# Nanobody variants against a Halomonas DUF6036 family nucleotidyltransferase

The target is a DUF6036 family nucleotidyltransferase from Halomonas, or possibly one domain of it.

Target sequence: MVTQSNVPNVEVYVASALDVAISKLGRFGDRDQHDIQALLQLPYVDIGEFERLAREAISYYVGDETRILGNLKVVLDNYHA

Starting nanobody (VHH), numbered sequentially along the chain: DVQLQESGGGLVQAGGSLRLSCAASGSSISRYVVGWWRQAPGKEREFVARIFSESDIKLADSVKGRFTISIDSAENTLALQMNRLKPEDTAVYYCFAVRGGDYWGQGTQVTVSS

Folding the sequences together gives this model.
């Protein structure tokens, strides 16, 4: 048996947090914006990975892709605010 | 918070070229997703192109290979270079900028004669 870390499911935890944050870009109400900021502050969650995954998800989107990309710009700018 | 002013439209023969410009004021254009939509008479608006970043540019299939979109950060302008124009490209072209909300210019007419 090979063990790499005793923080099992960190990859699943981060993926779940990122998936939830990305899903909120669509509606992007006040609660969604707050939730995204909170999720991005969680341990092991990386802003660069969030952006990469968000852009990938949006590239498959049917509909108002431009609006969702605009919401992503807000999130990225606010991350450092 | 950003104001957009298009220019460069006009009448051109099929096969010709035009360069549209969109001057932004009030905010840096690089903070937005920016691009162009167009609307021909009696039709719904049609996506043309947008820039998220230098490495993330999208063009509509109908204009790929003919149109190029770019930002000049020093001049705070967005450009659309339109080559090998066809009568089907005839439309009012609108510059847009999106960041939470959306902002639009008033449009510039492009007319391509056969």
């Amino acid at each position: 048996m090979v063990t790499q870390s005793n923080v099992p499911n960190v990859e699943v935890y981060v993926a779940s947090a990122l998936d939830v944050a990305i899903s909120k870009l669509g509606r992007f109400g006040d609660r969604d914006q707050h939730d995204i900021q909170a999720l991005l502050q969680l341990p092991y969650v990386d802003i660069g990975e969030f952006e990469r995954l968000a852009r990938e998800a949006i590239s498959y989107y049917v509909g108002d892709e431009t609006r969702i990309l605009g919401n992503l710009k807000v999130v990225l700018d606010n991350y450092h605010a | 918070d950003v104001q957009l002013q298009e220019s460069g439209g006009g009448l051109v023969q099929a096969g010709g070229s035009l360069r549209l410009s969109c001057a932004a004021s009030g905010s840096s254009i690089s903070r937005y997703v920016v691009g162009w939509w167009r609307q021909a008479p009696g039709k719904e608006r049609e996506f043309v192109a947008r820039i998220f970043s230098e490495s993330d540019i999208k063009l509509a299939d109908s204009v790929k290979g003919r149109f190029t979109i770019s930002i000049d950060s020093a001049e705070n302008t967005l450009a659309l270079q339109m080559n090998r124009l066809k009568p089907e490209d005839t439309a009012v072209y609108y510059c847009f900028a999106v960041r939470g909300g959306d902002y639009w210019g008033q449009g510039t007419q492009v007319t391509v004669s056969s």

All structures and effects on binding here are computed predictions, and none is a measurement.

## 1. Val33 to Ser

The starting nanobody is the first reference. Its Val33, in CDR1, rests against the target's Thr66, Leu69 and Lys73, and this variant changes it to Ser.

The modelled interface deteriorates sharply, so Val33 stays. The variant cannot be placed reliably on the target, which leaves no new contacts to interpret. A small polar serine is probably a poor substitute for a branched hydrocarbon on this largely nonpolar stretch of helix.

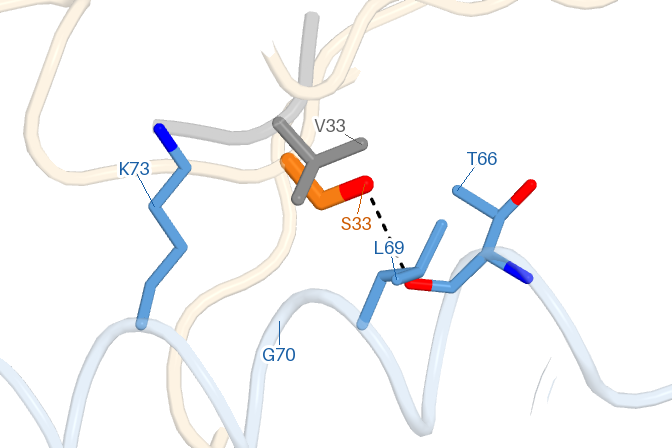
Val33 to Ser beside target Thr66, Leu69, Gly70 and Lys73, with the old side chain gray, the new one orange and target residues blue. Each close-up shows one of several predicted models, with close polar atoms joined by dashes; the description keeps to bonds found in a majority of the models.

## 2. Lys58 to Arg and Arg99 to Tyr

In CDR2, Lys58 forms a salt bridge with the target's Glu65. In CDR3, Arg99 lies against target Val74 and Asp77 and pairs with the latter's charge.

Together the changes are predicted to strengthen binding, and this variant becomes the reference. Arg58 keeps the salt bridge and also lies along Glu65. Tyr99 covers Lys73, Val74 and Asp77, with a hydrogen bond to Asp77. The binder's Tyr32 gains a backbone hydrogen bond to Lys73, and its Val98 reaches target Gly70. Broader surface contact may explain the gain, though this variant cannot divide the credit.

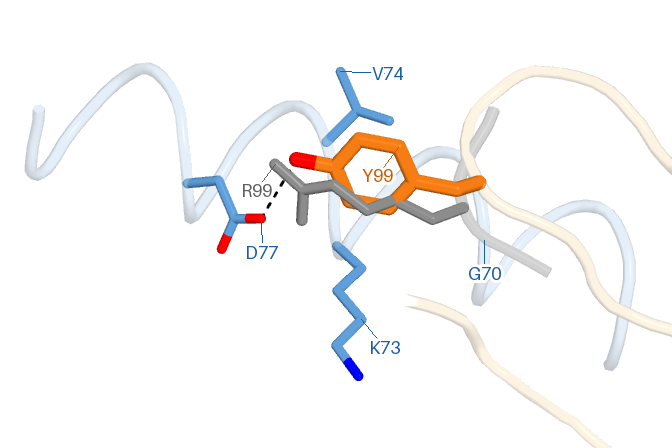
Arg99 to Tyr, with target Gly70, Lys73, Val74 and Asp77.

## 3. Arg50 to Ala

The binder's Arg50, in CDR2, makes a salt bridge with target Glu65 and leans on Leu69.

Predicted binding is much weaker with alanine, and the reference is unchanged. Ala50 makes no lasting contact, and the binder's Ser30 and Tyr32 lose their backbone hydrogen bonds to Lys73. Binder Arg58 also ends up near the like charge of target Arg55. Arginine probably supplies both reach and charge here, and a methyl group offers neither.

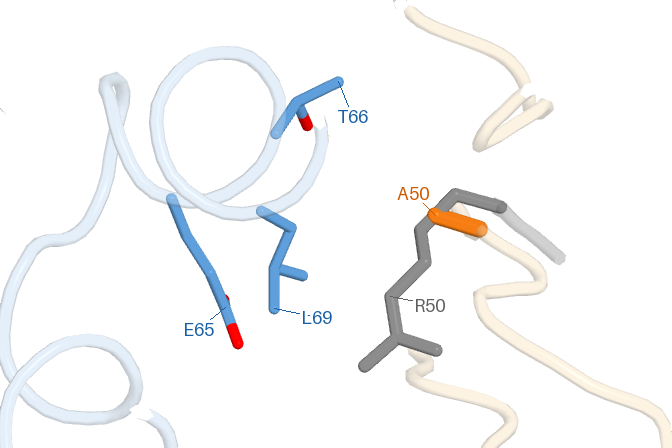
Arg50 to Ala, with target Glu65, Thr66 and Leu69.

## 4. Tyr32 to Phe

Tyr32, in CDR1, meets the target through a backbone hydrogen bond to Lys73. The change removes only the ring's hydroxyl.

The modelled interface improves, and Phe32 joins the reference. The backbone bond persists, while the binder's Phe52 extends its contact to target Leu76. The contacts give no direct reason for the gain, although a plain phenyl ring may seat the loop more favorably.

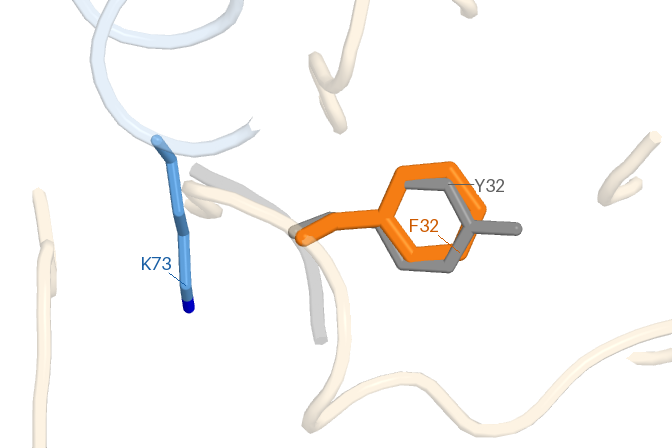
Tyr32 to Phe, with target Lys73.

## 5. Tyr99 to Asn

The binder's Tyr99 spans target Lys73, Val74 and Asp77 and hydrogen-bonds to Asp77.

This change is predicted to weaken binding greatly, so Tyr99 is retained. Asn99 contacts only Val74. Binder Ser30 and Phe32 lose their backbone bonds to Lys73, and a new salt bridge between binder Asp102 and target Arg67 does not compensate. A short amide seems unable to cover the surface that the ring does.

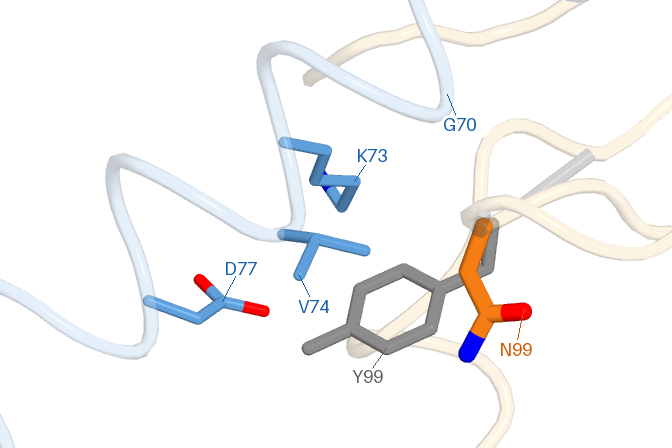
Tyr99 to Asn, with target Gly70, Lys73, Val74 and Asp77.

## 6. Phe52 to Asp and Gly100 to Leu

Phe52, in CDR2, nestles among target Arg55, Leu69, Leu72, Lys73 and Leu76, with a backbone hydrogen bond to Lys73. Gly100, in CDR3, only grazes target Phe28, Gly70, Asn71 and Val74.

With both changes the modelled interface deteriorates, and neither is kept. Asp52 forms salt bridges with Arg55 and Lys73 but leaves the leucines, while Leu100 settles against Val74. Exposed charge pairs may be poor payment for lost hydrophobic contact, though either change could be responsible.

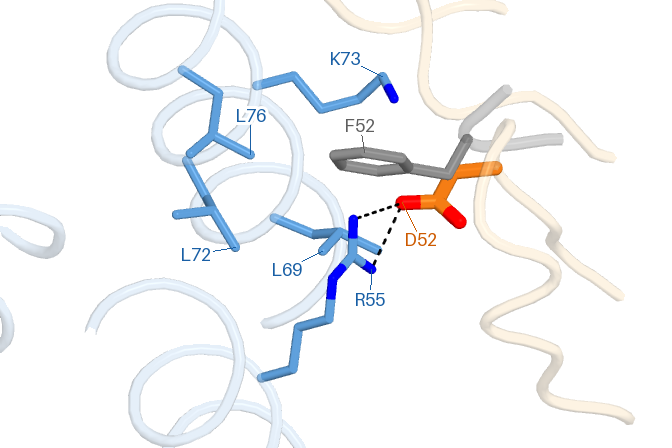
Phe52 to Asp, with target Arg55, Leu69, Leu72, Lys73 and Leu76.

## 7. Asp56 to Glu and Gly100 to Asn

The binder's Asp56, in CDR2, has a salt bridge with target Arg55. Gly100 sits at the edge of the interface, brushing Val74 and its surroundings.

The pair is predicted to weaken binding substantially, and the reference stands. Glu56 keeps the salt bridge and lies against Arg55, while Asn100 only skims Val74. The binder's Val98 loses contact with Gly70. These modest shifts hardly explain so large a loss. Replacing glycine may disturb CDR3, but the effect of Glu56 is not separated.

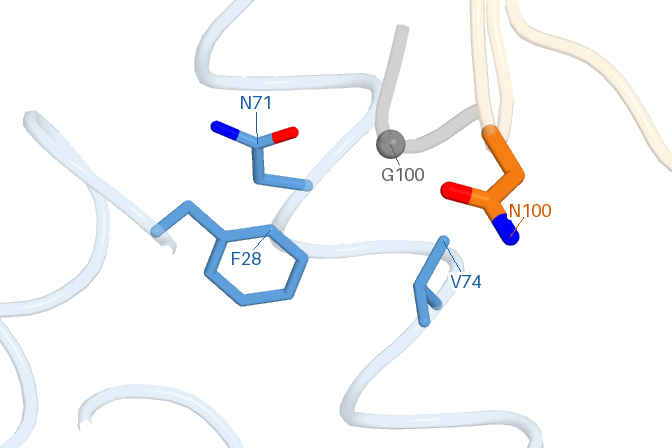
Gly100 to Asn, with target Phe28, Asn71 and Val74.

## 8. Phe52 to Asn

The binder's Phe52, whose ring lies among the target's leucines and the chains of Arg55 and Lys73, is now changed alone.

Predicted binding weakens, so Phe52 remains. Asn52 touches Leu69 and hydrogen-bonds to Lys73, but no longer reaches Arg55, Leu72 or Leu76. As with aspartate, polar bonding appears not to replace a broad nonpolar face.

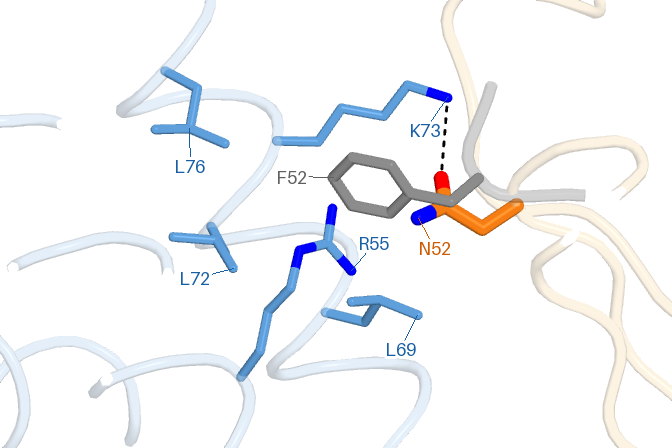
Phe52 to Asn, with target Arg55, Leu69, Leu72, Lys73 and Leu76.

## 9. Asp56 to Phe and Gly100 to Thr

In the reference, Asp56 pairs with the charge of target Arg55, and Gly100 makes only glancing contact around Val74.

The modelled interface deteriorates, and both changes are dropped. Phe56 rests on Arg55 and Leu69 but cannot form the salt bridge. Thr100 makes faint contact with Arg67 and Val74. The cost could come from the missing charge, from a β-branched residue restricting the loop, or from both.

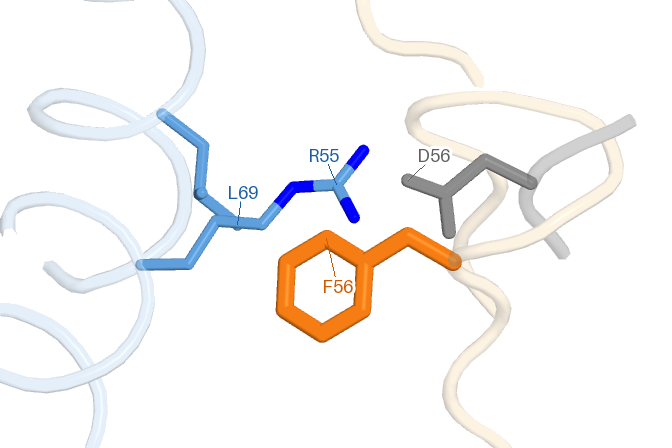
Asp56 to Phe, with target Arg55 and Leu69.

## 10. Gly100 to Arg

The binder's Gly100, just within reach of target Phe28, Gly70, Asn71 and Val74, is the only residue changed.

Arginine is predicted to weaken binding, and glycine stays. The loss comes even though Arg100 lies against Val74 and hydrogen-bonds to target Asn78. Every variant with a side chain here has fared worse, and this one isolates the position. CDR3 may need glycine's backbone freedom or small size more than it needs extra contact.

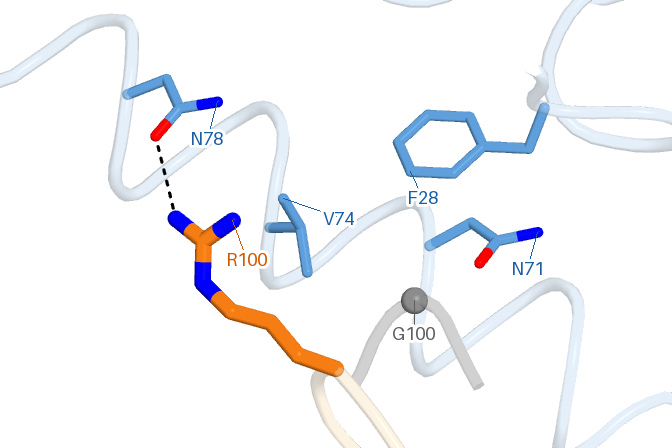
Gly100 to Arg, with target Phe28, Asn71, Val74 and Asn78.

## 11. Tyr99 to Arg

This variant restores the starting residue in place of Tyr99, which covers target Lys73, Val74 and Asp77. The binder's Arg58 is left in place.

The modelled interface deteriorates, so the reference keeps tyrosine. Arg99 recovers its salt bridge with Asp77 and touches Val74, but loses Lys73. A ring probably fits along the lysine's hydrocarbon chain better than another positive side chain does. This suggests that Tyr99 contributed to the gain in variant 2.

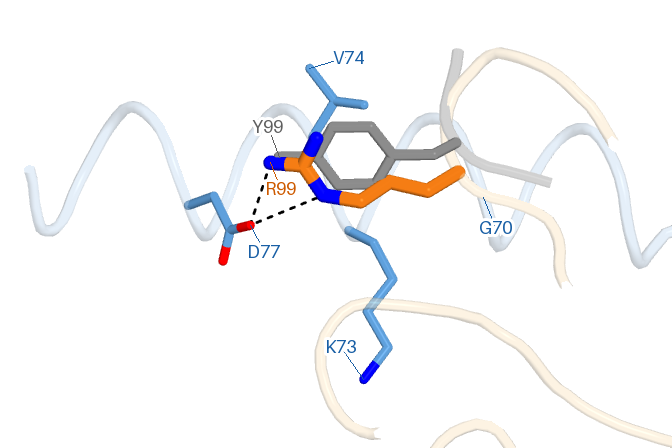
Tyr99 to Arg, with target Gly70, Lys73, Val74 and Asp77.

## 12. Tyr99 to Phe

This change removes the hydroxyl from the binder's Tyr99, which lies over Lys73 and Val74 and hydrogen-bonds to target Asp77.

Predicted binding is essentially unchanged, and Tyr99 stays in the reference. Phe99 covers the same residues without the hydrogen bond, so the ring appears to matter more than the hydroxyl.

Elsewhere, binder Phe32 loses its backbone bond to Lys73, and framework Trp37 loses a hydrogen bond to target Thr66. Both also vanish in several poorer variants, but their loss here suggests they do not explain those results alone.

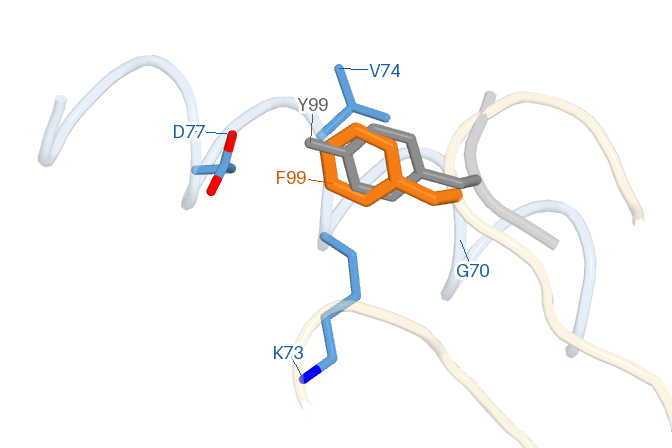
Tyr99 to Phe, with target Gly70, Lys73, Val74 and Asp77.

## 13. Phe32 to Leu

The binder's Phe32 engages target Lys73 through its backbone. Leucine keeps the position hydrophobic but removes the ring.

The change is predicted to weaken binding and is set aside. Leu32 preserves the backbone bond, while binder Phe52 loses touch with Leu76. Since the direct contact is the same, the phenyl ring may act indirectly by supporting the loop's shape.

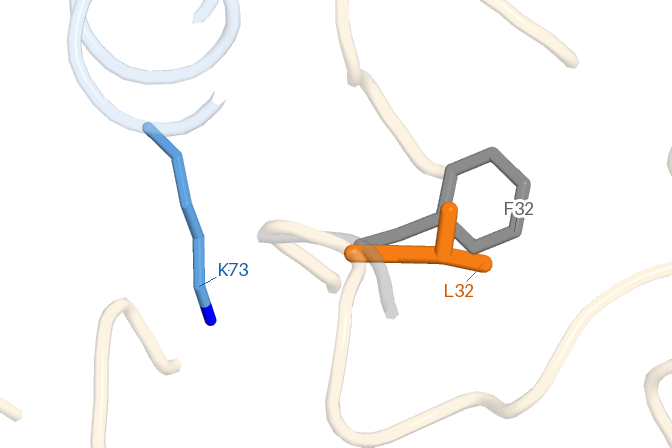
Phe32 to Leu, with target Lys73.

## 14. Phe96 to Tyr

Phe96, at the base of the binder's CDR3, sits against target Thr66.

With the added hydroxyl the modelled interface improves, and this variant becomes the reference. Tyr96 still rests on Thr66 and shows no new hydrogen bond to the target. Binder Val33 gains contact with Gly70, and Arg50 pairs with Glu65 and touches Thr66, while Phe52 gives up Leu76. The benefit may come from a small adjustment in how the nanobody sits on the helix.

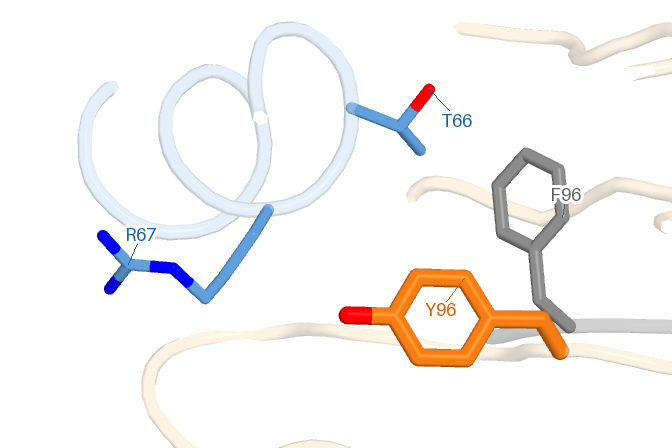
Phe96 to Tyr, with target Thr66 and Arg67.

## 15. Arg58 to Asn and Tyr99 to Leu

The binder's Arg58 lies along target Glu65 and forms a salt bridge with it. Tyr99 covers Lys73, Val74 and Asp77.

Predicted binding falls steeply, and neither change is carried forward. Asn58 has no persistent contact, and Leu99 keeps Lys73 and Val74 but misses Asp77. The contacts of binder Val33 with Gly70 and Arg50 with Thr66 also disappear. Loosening both ends of the site probably explains the loss, though each change's share is unknown.

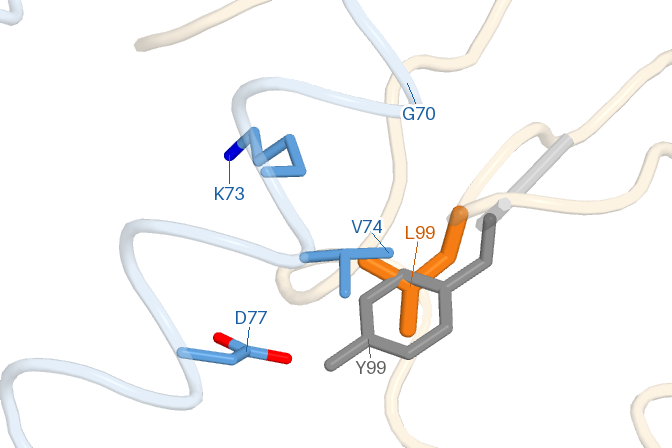
Tyr99 to Leu, with target Gly70, Lys73, Val74 and Asp77.

## 16. Phe32 to Tyr and Tyr99 to Arg

Both binder positions return to their starting residues. In the reference, Phe32 bonds to target Lys73 through its backbone, and Tyr99 spans Lys73, Val74 and Asp77.

The modelled interface deteriorates markedly, leaving the reference as it is. Tyr32 only brushes Lys73, and Arg99 pairs with Asp77 but leaves Lys73 uncovered. Binder Arg31 also loses a backbone bond to that lysine. Each restored residue was the poorer option when compared singly, so both probably contribute.

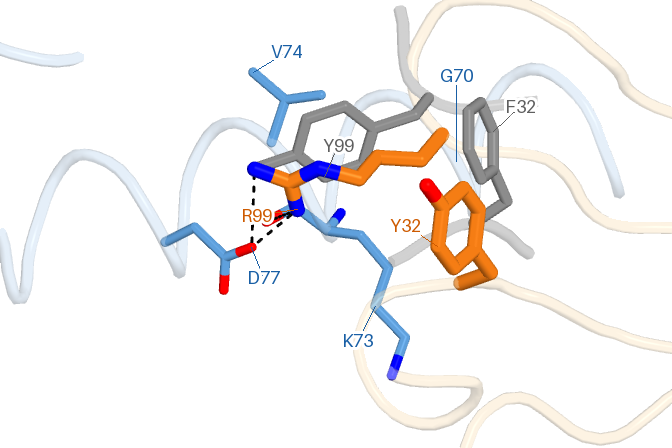
Tyr99 to Arg and Phe32 to Tyr, with target Gly70, Lys73, Val74 and Asp77.

## 17. Tyr96 to Trp

The binder's Tyr96, resting on target Thr66, is exchanged for a larger aromatic residue.

Tryptophan is predicted to weaken binding severely, so Tyr96 stays. Trp96 still contacts Thr66, but binder Arg31 and Phe32 lose their backbone bonds to Lys73, and Val33 loses Gly70. The bulkier indole may shift the nanobody enough to unsettle CDR1.

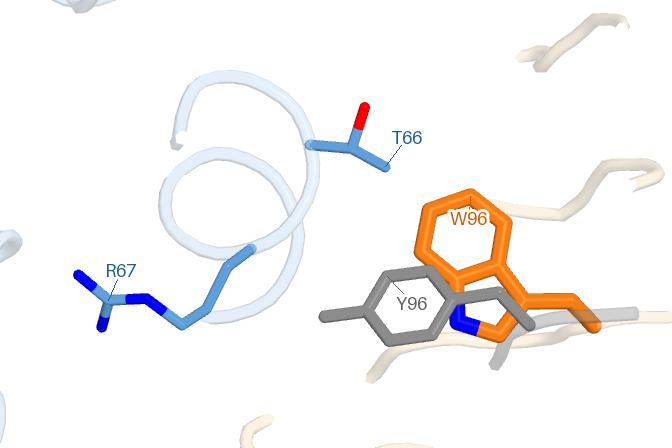
Tyr96 to Trp, with target Thr66 and Arg67.

## The final design

The best design overall is variant 14, which carries Tyr32 to Phe, Lys58 to Arg, Phe96 to Tyr and Arg99 to Tyr. Its interface is modelled with confidence, and its predicted binding is far stronger than that of the starting nanobody.

Final sequence: DVQLQESGGGLVQAGGSLRLSCAASGSSISRFVVGWWRQAPGKEREFVARIFSESDIRLADSVKGRFTISIDSAENTLALQMNRLKPEDTAVYYCYAVYGGDYWGQGTQVTVSS

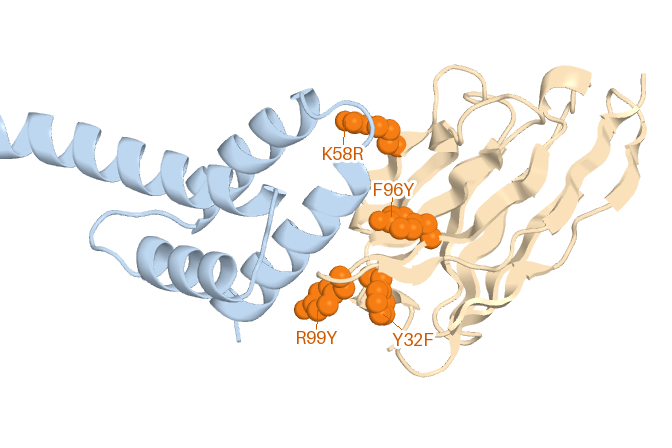
The whole final complex, with the target pale blue, the binder pale orange and side chains that differ from the start as orange spheres.

## What this target wants from a binder

The predictions favor nonpolar coverage of the target's helical face from Thr66 to Val74. On the binder, that means Val33 over Leu69 and Gly70, Phe52 against Leu69 and Lys73, and Val98 by Thr66, Arg67 and Gly70. Position 99 does best with an aromatic ring, Tyr or Phe, spanning Lys73, Val74 and Asp77. At position 96, Tyr is preferred to Phe against Thr66.

Polar contacts frame this patch. The CDR1 backbone at positions 30 to 32 hydrogen-bonds to target Lys73, with Phe the best residue tried at 32. Binder Arg50 and Arg58 pair with target Glu65, and binder Asp56 with target Arg55. The evidence is clearest for Arg50, since positions 56 and 58 were never changed alone.

The predictions disfavor small polar residues at 33, 52 and 99, truncating Arg50, placing Trp at 96 and replacing Gly100. They also argue against giving up a well-placed aromatic ring to gain a salt bridge.